# Substitutions in a nanobody directed at a nuclear transport factor 2 family protein

The surface covered by the nanobody (VHH) combined strands, helical residues and loops of its target, a nuclear transport factor 2 family protein from Pseudomonadota. All structures and outcomes reported here were computed, not measured.

Target sequence: MKPFRTPVPRRAALRAALAAAALALAGCAGLQPLTTEQIVGQRAEARWDELIKGDFEKAWAYTQPGFRAIVKSGDYRKRFGSGQWLGAQIHQVKCQAERCTVSVRLTSRILAPKFAGQDIVGYVEETWVREDGQWWYYQAL

Starting nanobody: QLQLVESGGGLVQAGGSMRLSCAASRNIDDYAVGWHRQAPGKQRELVAKIQGQIKFYADSVKGRFTISRDNTKNTVYLQMNSLKVEDTAVYYCAAFDDSTEELYWGQGTQVTVSS

Predicted structure:
């Protein structure tokens, strides 16, 4: 899947919301509205990009408002413990109304150092919820 | 320094469930804790890892196994559902401190899934 910053092609439609603009089939390919799954997938990928870079403050900003009211950005790092996450790709997004399940394909280092240099691929399941017109990563307290 | 003791293994029929426990001799909240397994003639493989609040699963167990932590008991669990014959292995608990690169292993517990 292409990154969130895919360039807008030659046919700019009005941002007016715009379902009509989304339905304008006449070559509005670069301006077609993203589906819910695409929106949530891009946000989930962006959050993991920040986690991998170690920018926990930016990653925290993707969490739901109720979590952010209780857990400050400076304390978010504690939720991840020690260890390395080496790569993340969104594998699947399944949305139903106000809730999406996101499966993230992660590359991680094996815990056993005698197998060092062996990266493994596995999966994390995340819940994303819609609140106040935005999709948020649901972080349990 | 840190001791890990696995328990809960045994014989189970295919399709059944089993819960493994990994009891630590002291607080392990800051460790990445993982379950590994080794079947006869195969390399030891990571099955599930809990690192902070992130729960990571190998593809072969995704949707069937659940890792969890009870900090009040210094214990990490592996709930194994819908067990298959290929899940038969010795299961090992490991705790890893990335900052010191220290790694601790338990003794292992045998899980045998009969058809």
């Amino acid at each position: 899947m292409k990154p969130f910053r895919t360039p807008v092609p030659r046919r700019a439609a009005l941002r007016a919301a715009l379902a009509a603009a989304a339905l304008a089939l006449a070559g509005c390919a670069g301006l077609q509205p993203l589906t819910t799954e695409q929106i949530v997938g891009q946000r989930a990928e962006a959050r993991w990009d920040e986690l991998i870079k170690g920018d926990f403050e930016k990653a925290w900003a993707y969490t739901q408002p109720g979590f952010r009211a209780i857990v400050k950005s400076g304390d978010y790092r504690k939720r991840f413990g020690s260890g390395q996450w080496l790569g993340a790709q969104i594998h699947q997004v399944k949305c139903q109304a106000e809730r999406c399940t996101v499966s993230v394909r992660l590359t991680s280092r094996i815990l056993a150092p005698k197998f060092a240099g062996q990266d493994i691929v596995g999966y994390v399941e995340e819940t994303w919820v819609r609140e106040d017109g935005q999709w948020w990563y649901y972080q349990a307290l | 320094q840190l001791q890990l003791v696995e328990s809960g293994g045994g014989l189970v029929q295919a399709g059944g469930s089993m819960r493994l426990s990994c009891a630590a001799s002291r607080n392990i909240d800051d460790y990445a804790v993982g379950w590994h397994r080794q079947a006869p003639g195969k390399q030891r493989e990571l099955v599930a890892k809990i690192q902070g609040q992130i729960k990571f699963y190998a593809d072969s167990v995704k949707g069937r196994f659940t890792i969890s932590r009870d900090n009040t008991k210094n214990t990490v669990y592996l709930q194994m559902n819908s067990l298959k014959v290929e899940d038969t292995a010795v299961y090992y608990c490991a705790a890893f401190d990335d900052s010191t690169e220290e790694l601790y292993w338990g003794q292992g517990t045998q899980v045998t899934v009969s058809s």

Residues are numbered sequentially along each chain, not by an antibody scheme. In the starting model, the binder's CDR2 lay across target W48, R79, F80 and W85 and alongside the target strand from I120 to V124. CDR3 reached the target loops around S82 and L111, while CDR1 and several framework residues added further contacts. The starting nanobody served as the first running best.

1. The K49T/F96K variant was predicted to be a far worse binder than the running best. Binder K49 had rested against target W85 and L111 and hydrogen-bonded to S108, while binder F96 had covered target L111 and P113. The variant could not be placed reliably on the target. Shortening one side chain and charging the other could each have cost nonpolar contact, but their effects were not separated. Neither substitution was kept.

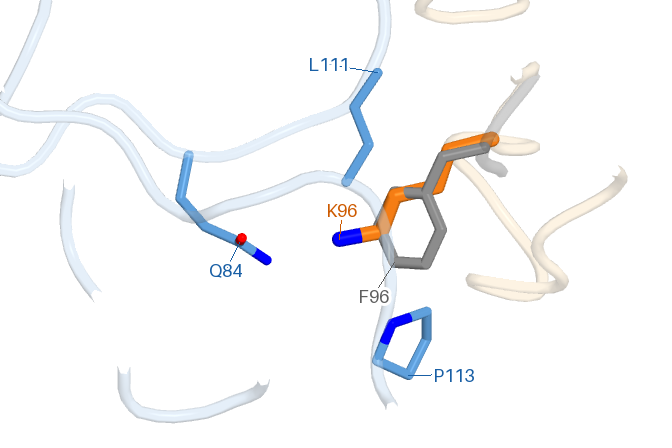
F96K overlaid on the earlier pose near target Q84, L111 and P113, with the old side chain gray, the new one orange and target residues blue. In every panel, a dashed line is a polar contact in that particular model; the description keeps to bonds found in a majority of the models.

2. For binding to the target, Q53E was predicted to be beneficial. Binder Q53 had paired its backbone with that of target R79 and hydrogen-bonded to R79 and Q139. Glutamate retained the backbone pairing and the Q139 bond and formed a salt bridge with R79. Placing a negative charge beside the arginine, with little change in shape, probably outweighed the loss of nearby contacts with target G81 and S82. This variant became the running best.

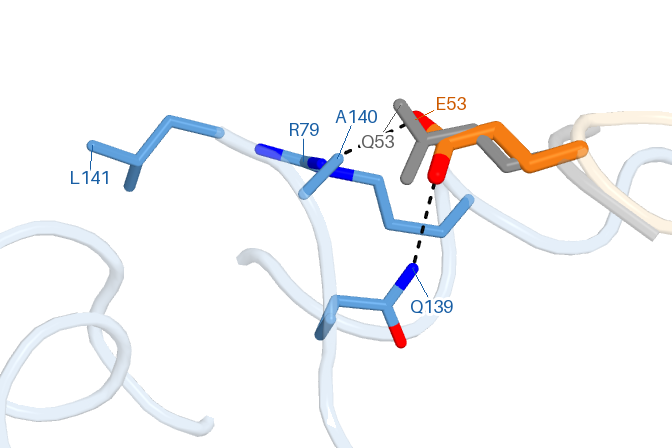
Q53E beside target R79, Q139, A140 and L141.

3. Q51H greatly weakened the modelled interaction. Binder Q51 had hydrogen-bonded to the backbone of target S82 while lying against W85, and with histidine no dependable binding arrangement emerged. A rigid ring may have been unable to satisfy both contacts as the flexible amide side chain did. Glutamine was retained.

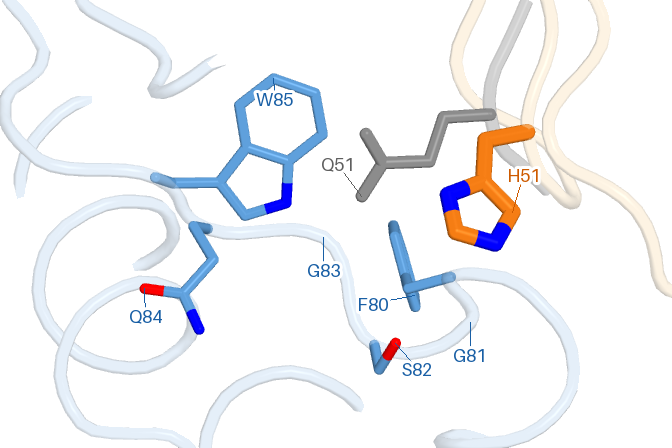
Q51H with the target segment from F80 to W85.

4. D98G was, relative to the running best, likely neutral for predicted binding. Binder D98 in CDR3 had leaned on target S82, which glycine only grazed. The aspartate side chain therefore appeared to contribute little on balance, and the running best was unchanged.

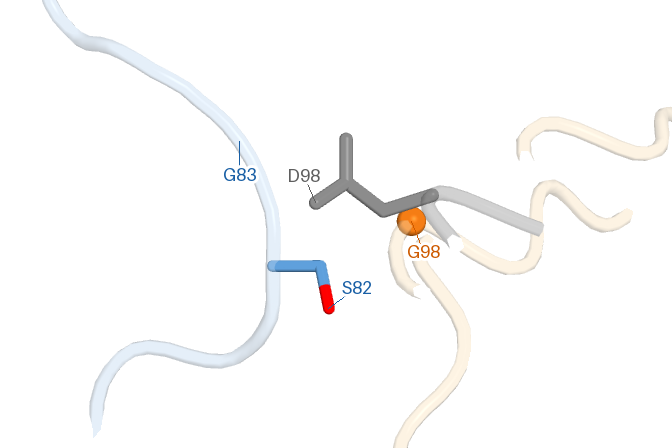
D98G near target S82 and G83.

5. G52K yielded a looser predicted binder. Binder G52 had only skimmed target R79, F80 and G81, whereas lysine made fuller contact with R79 and F80. However, the hydrogen bonds from binder K49 to target S108 and from binder Q51 to target S82 disappeared, as did the contact of binder L46 with target I120. The added bulk seemed to disturb the seating of CDR2, and glycine stayed.

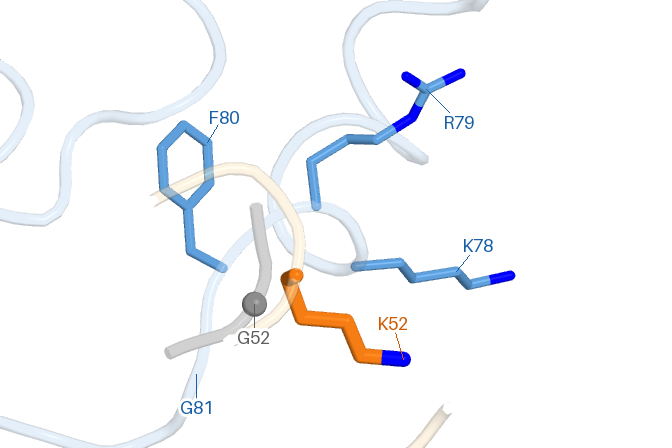
G52K alongside target K78, R79, F80 and G81.

6. In the D30L variant, predicted binding was greatly diminished. Binder position 30, in CDR1, made only marginal contact with target S82 as either aspartate or leucine. Elsewhere, binder F56 lost contact with target W85, but the local contacts did not explain so large an effect. The substitution was discarded.

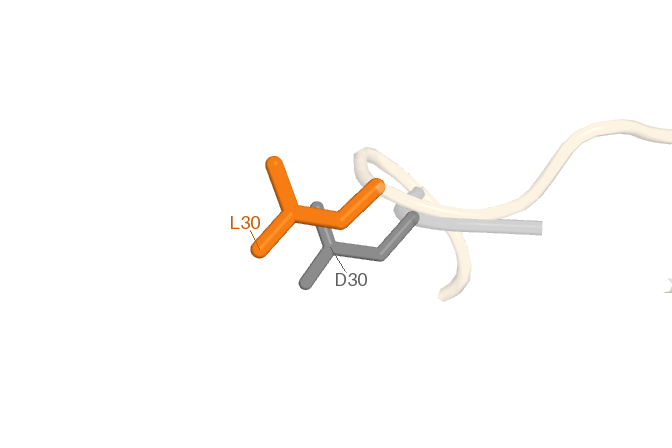
D30L, with no target residue close enough to be drawn.

7. The I54Y/F96V variant was computed to bind far worse than the running best. Binder I54 had nestled among target W48, F80 and W85, and binder F96 had lain against target L111 and A112. No reliable complex was obtained. Tyrosine may have been too large for the aromatic cluster, or valine too short to reach the loop, but neither could be singled out. Both were dropped.

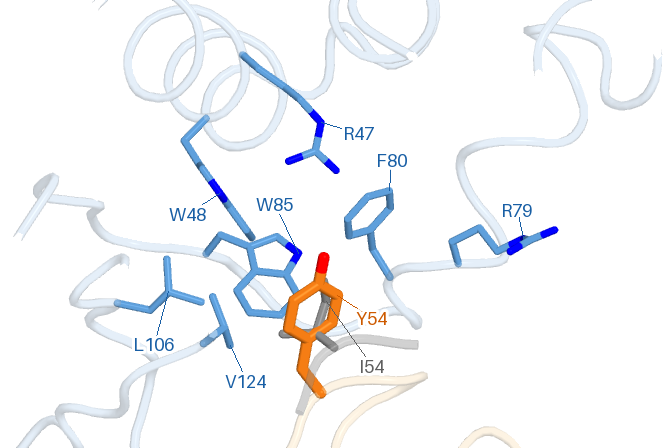
I54Y among target residues including W48, F80, W85 and V124.

8. For predicted binding, E101D was neutral. Binder E101 in CDR3 had just brushed target P113, and the shorter aspartate made no consistent contact. This suggested a peripheral position at which the length of an acidic side chain mattered little. E101 remained in the running best.

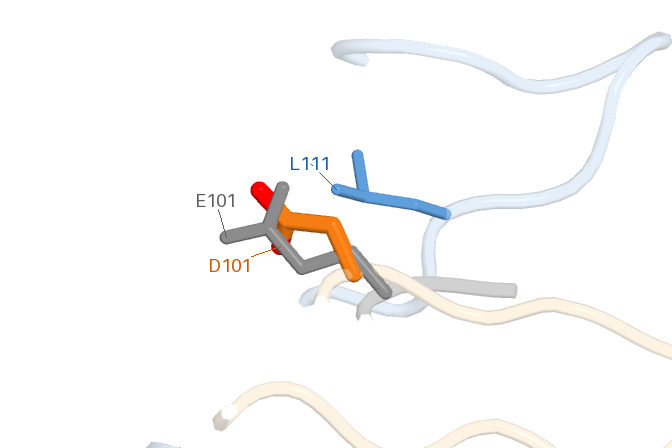
E101D near target L111.

9. G52W/F56D severely weakened the predicted interaction. Binder F56 had spanned target W85, L106, S108 and I120 to G122, while binder G52 sat at the fringe of target R79 to G81. The variant had no well-defined position on the target. A carboxylate would be expected to suit the largely nonpolar patch poorly, and tryptophan may have crowded position 52, though their shares were unresolved. Neither was carried forward.

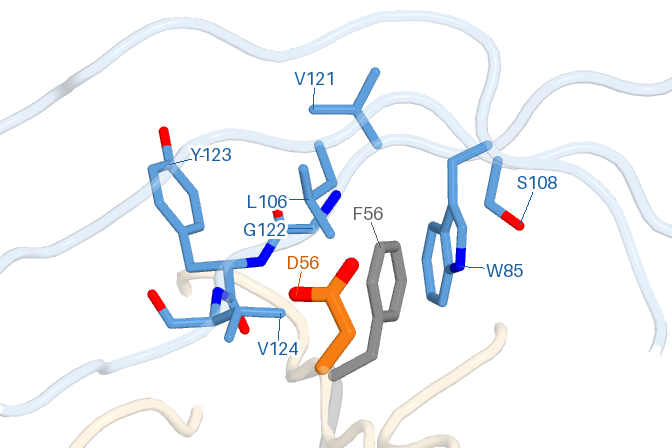
F56D overlaid on the earlier pose, with target W85, L106, S108 and V121 to V124.

10. K49F was predicted to be highly detrimental relative to the running best. Binder K49 had lain along target W85 and donated a hydrogen bond to S108, and the phenylalanine variant could not be positioned with confidence. Lysine offers a flexible hydrocarbon stem and a polar tip, a combination that a bulky nonpolar ring apparently could not replace. Lysine was kept.

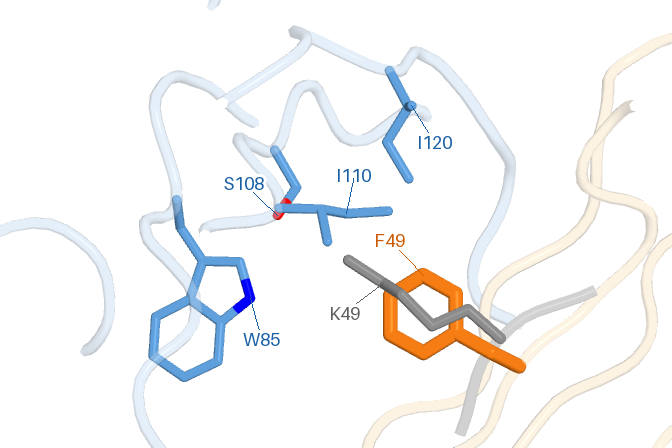
K49F with target W85, S108, I110 and I120.

11. E53Q/E101I, applied to the running best, yielded a looser modelled binder. At binder position 53, glutamine kept the backbone pairing with target R79 but exchanged the salt bridge for a hydrogen bond. Binder I101 made only glancing contact with target L111 to P113. Contacts with target G81 and S82 returned, while binder F56 parted from target S108. Loss of the salt bridge was a plausible cause, given variant 2, although E101I may have contributed. The pair was rejected.

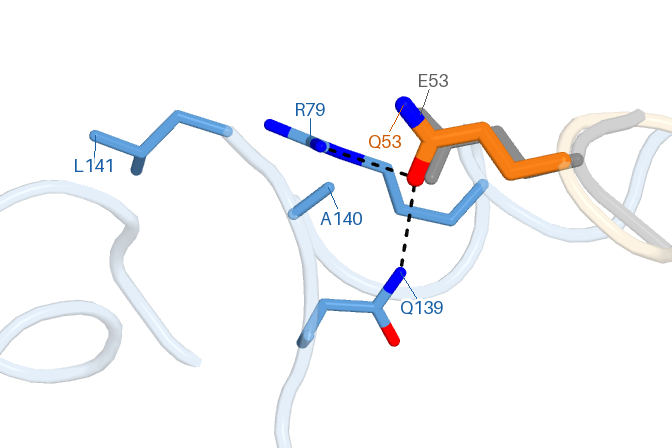
E53Q beside target R79, Q139, A140 and L141.

12. With K55V, computed binding fell sharply. Binder K55 had been only in slight contact with target Y123 and V124, yet the variant gave no trustworthy complex. Direct contacts did not account for this; a β-branched residue between binder I54 and F56 might have altered the shape of CDR2. K55 was retained.

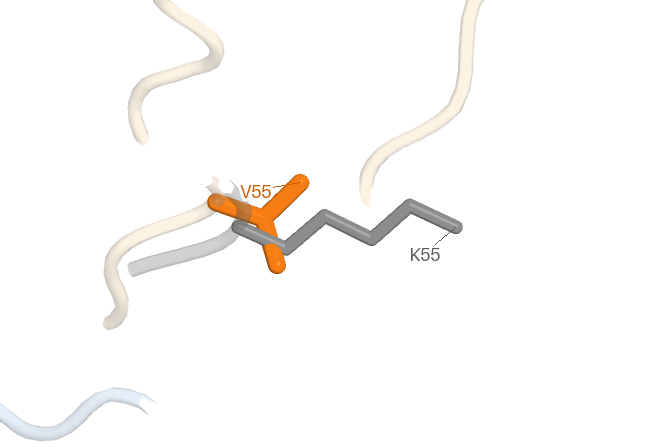
K55V, with no target residue near enough to be shown.

13. The I54H variant was expected to be a far worse binder than the running best. Binder I54 had fitted against target W48, F80 and W85, and with histidine the binding geometry was uncertain. This single substitution suggested that the aromatic cluster preferred an aliphatic side chain to a polar ring, consistent with the tyrosine in variant 7. Isoleucine stayed.

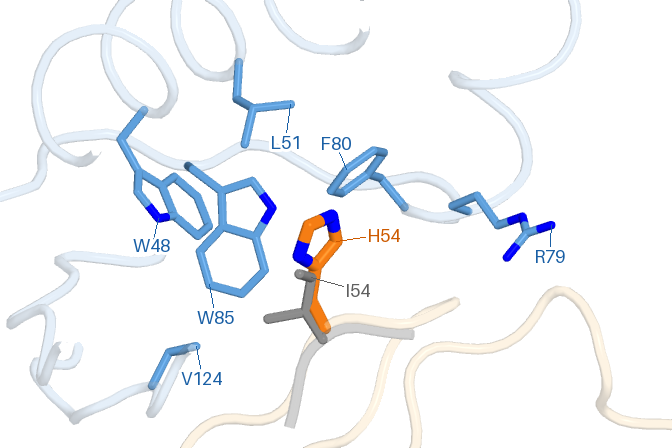
I54H overlaid on the earlier pose, with target residues including W48, F80 and W85.

14. D98E was neutral for modelled binding. Like binder D98, glutamate rested on target S82, and it added hydrogen bonds to that residue, including to its backbone. At the same time, binder Q51 lost its own bond to the S82 backbone. One interaction seemed to have been traded for another, and the substitution was not adopted.

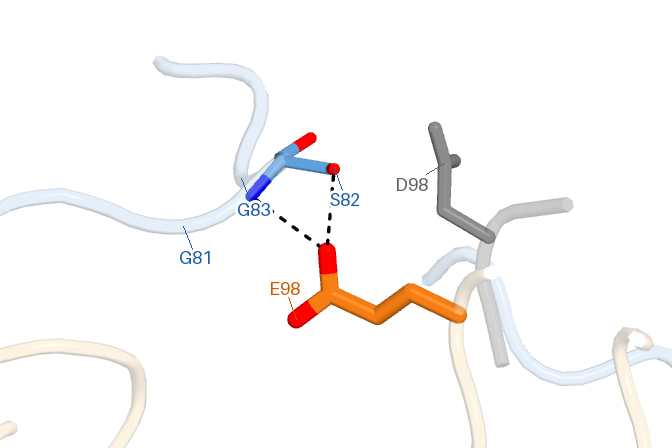
D98E next to target G81, S82 and G83.

15. F96Y/L103Y strengthened the predicted interaction. Binder L103 had contacted target A112, and tyrosine extended over both A112 and P113. Binder F96 had met target L111 and A112, whereas Y96 had no persistent contact in this model. Aromatic rings often sit favorably against proline, which offered one explanation, but neither substitution was tested alone. Both entered the running best, joining Q53E.

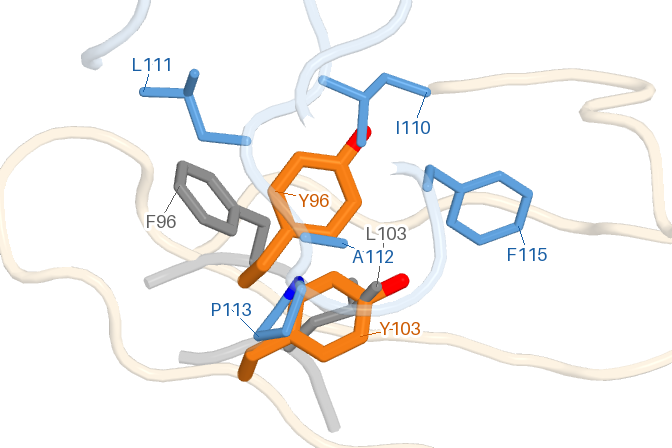
F96Y and L103Y with target I110 to P113 and F115.

16. Y57K was likely detrimental to predicted binding, relative to the running best. The backbone hydrogen bond between binder position 57 and target Y123 survived. Elsewhere, binder Q51 lost its bond to the target S82 backbone, and binder R44 came close to the similarly charged target K114. The cost thus appeared indirect, perhaps reflecting a shift of the nanobody on the surface. Y57 was kept.

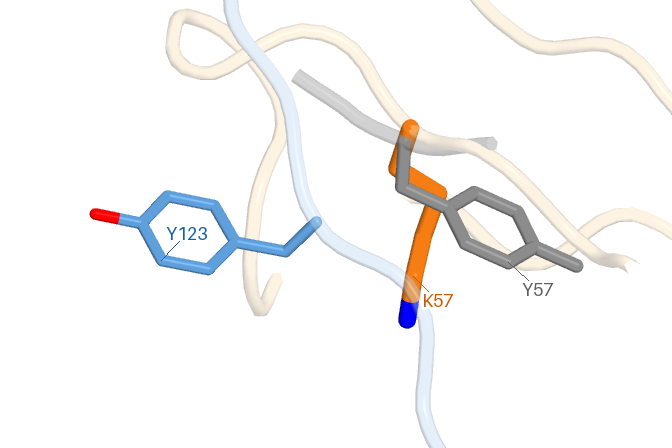
Y57K beside target Y123.

17. K49S/Y96H yielded a much looser predicted binder. Serine at binder position 49 lost lysine's contacts with target W85 and S108, although binder H96 reached target L111 and binder D98 gained a hydrogen bond to target S82. Binder Q51 lost its bonds to the backbone of target F80 and S82, binder L46 left target I120, and binder R44 approached target K114. The result agreed with the other replacements of K49, but an effect of Y96H could not be excluded. Neither was kept.

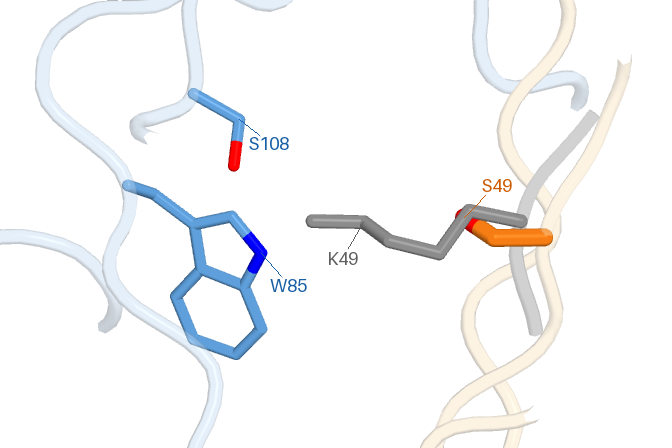
K49S near target W85 and S108.

18. In the D98S variant, predicted binding was enhanced. Binder D98 had only skirted target S82 to Q84 and L111, whereas serine hydrogen-bonded to S82. Binder H36 and K49 gained hydrogen bonds to the backbone of target L111 and I110, respectively, while contacts with target F80, P113 and F115 were lost by binder Q51, Y103 and W105. On an earlier background, neither removing the charge (glycine) nor bonding to S82 (glutamate) had sufficed. Serine may have helped by forming that bond with a small, uncharged side chain. This variant became the running best.

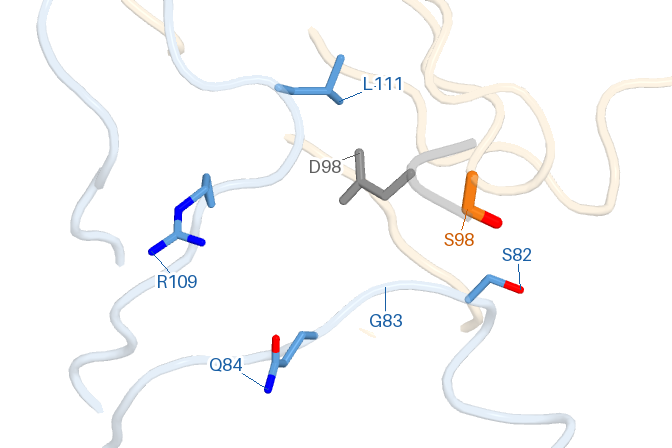
D98S with target S82, G83, Q84, R109 and L111.

The best design overall carried Q53E/F96Y/D98S/L103Y. Its interface was modelled with confidence, and it was predicted to bind far better than the starting nanobody.

Final sequence: QLQLVESGGGLVQAGGSMRLSCAASRNIDDYAVGWHRQAPGKQRELVAKIQGEIKFYADSVKGRFTISRDNTKNTVYLQMNSLKVEDTAVYYCAAYDSSTEEYYWGQGTQVTVSS

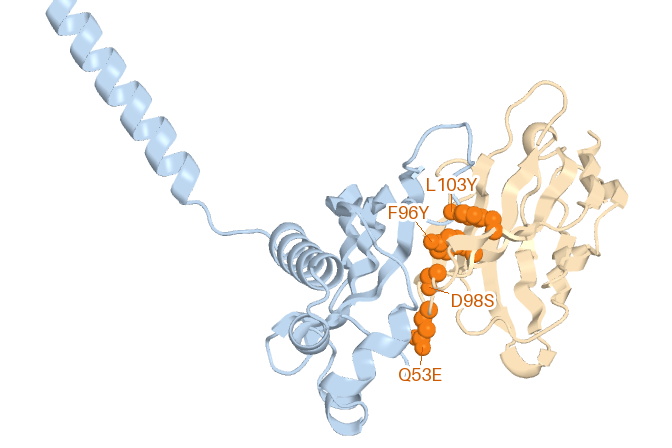
The final complex, with the target pale blue, the binder pale orange and side chains that differ from the start as orange spheres.

Taken together, the predictions favored a binder anchored by CDR2. Its nonpolar core was an aliphatic I54 against target W48, F80 and W85 and an aromatic F56 across target W85, L106 and I120. Around this core, they favored a long, polar-tipped lysine at binder position 49 for target S108, a glutamine at 51 for the target S82 backbone, and a glutamate at 53 opposite target R79. In CDR3 they favored a small, neutral hydroxyl side chain at 98 for target S82, and tyrosines at 96 and 103, assessed as a pair, both of which lay against target L111 in the final model.

The predictions argued against rings at binder positions 49 and 51, a polar ring at 54 and bulk at 52. Short side chains at 49 and an acid at 56 were also disfavored, though only in paired substitutions. Binder D30, K55 and Y57 were best left in place despite their limited side-chain contact with the target, so sparse contact alone did not mark a position as safe to change.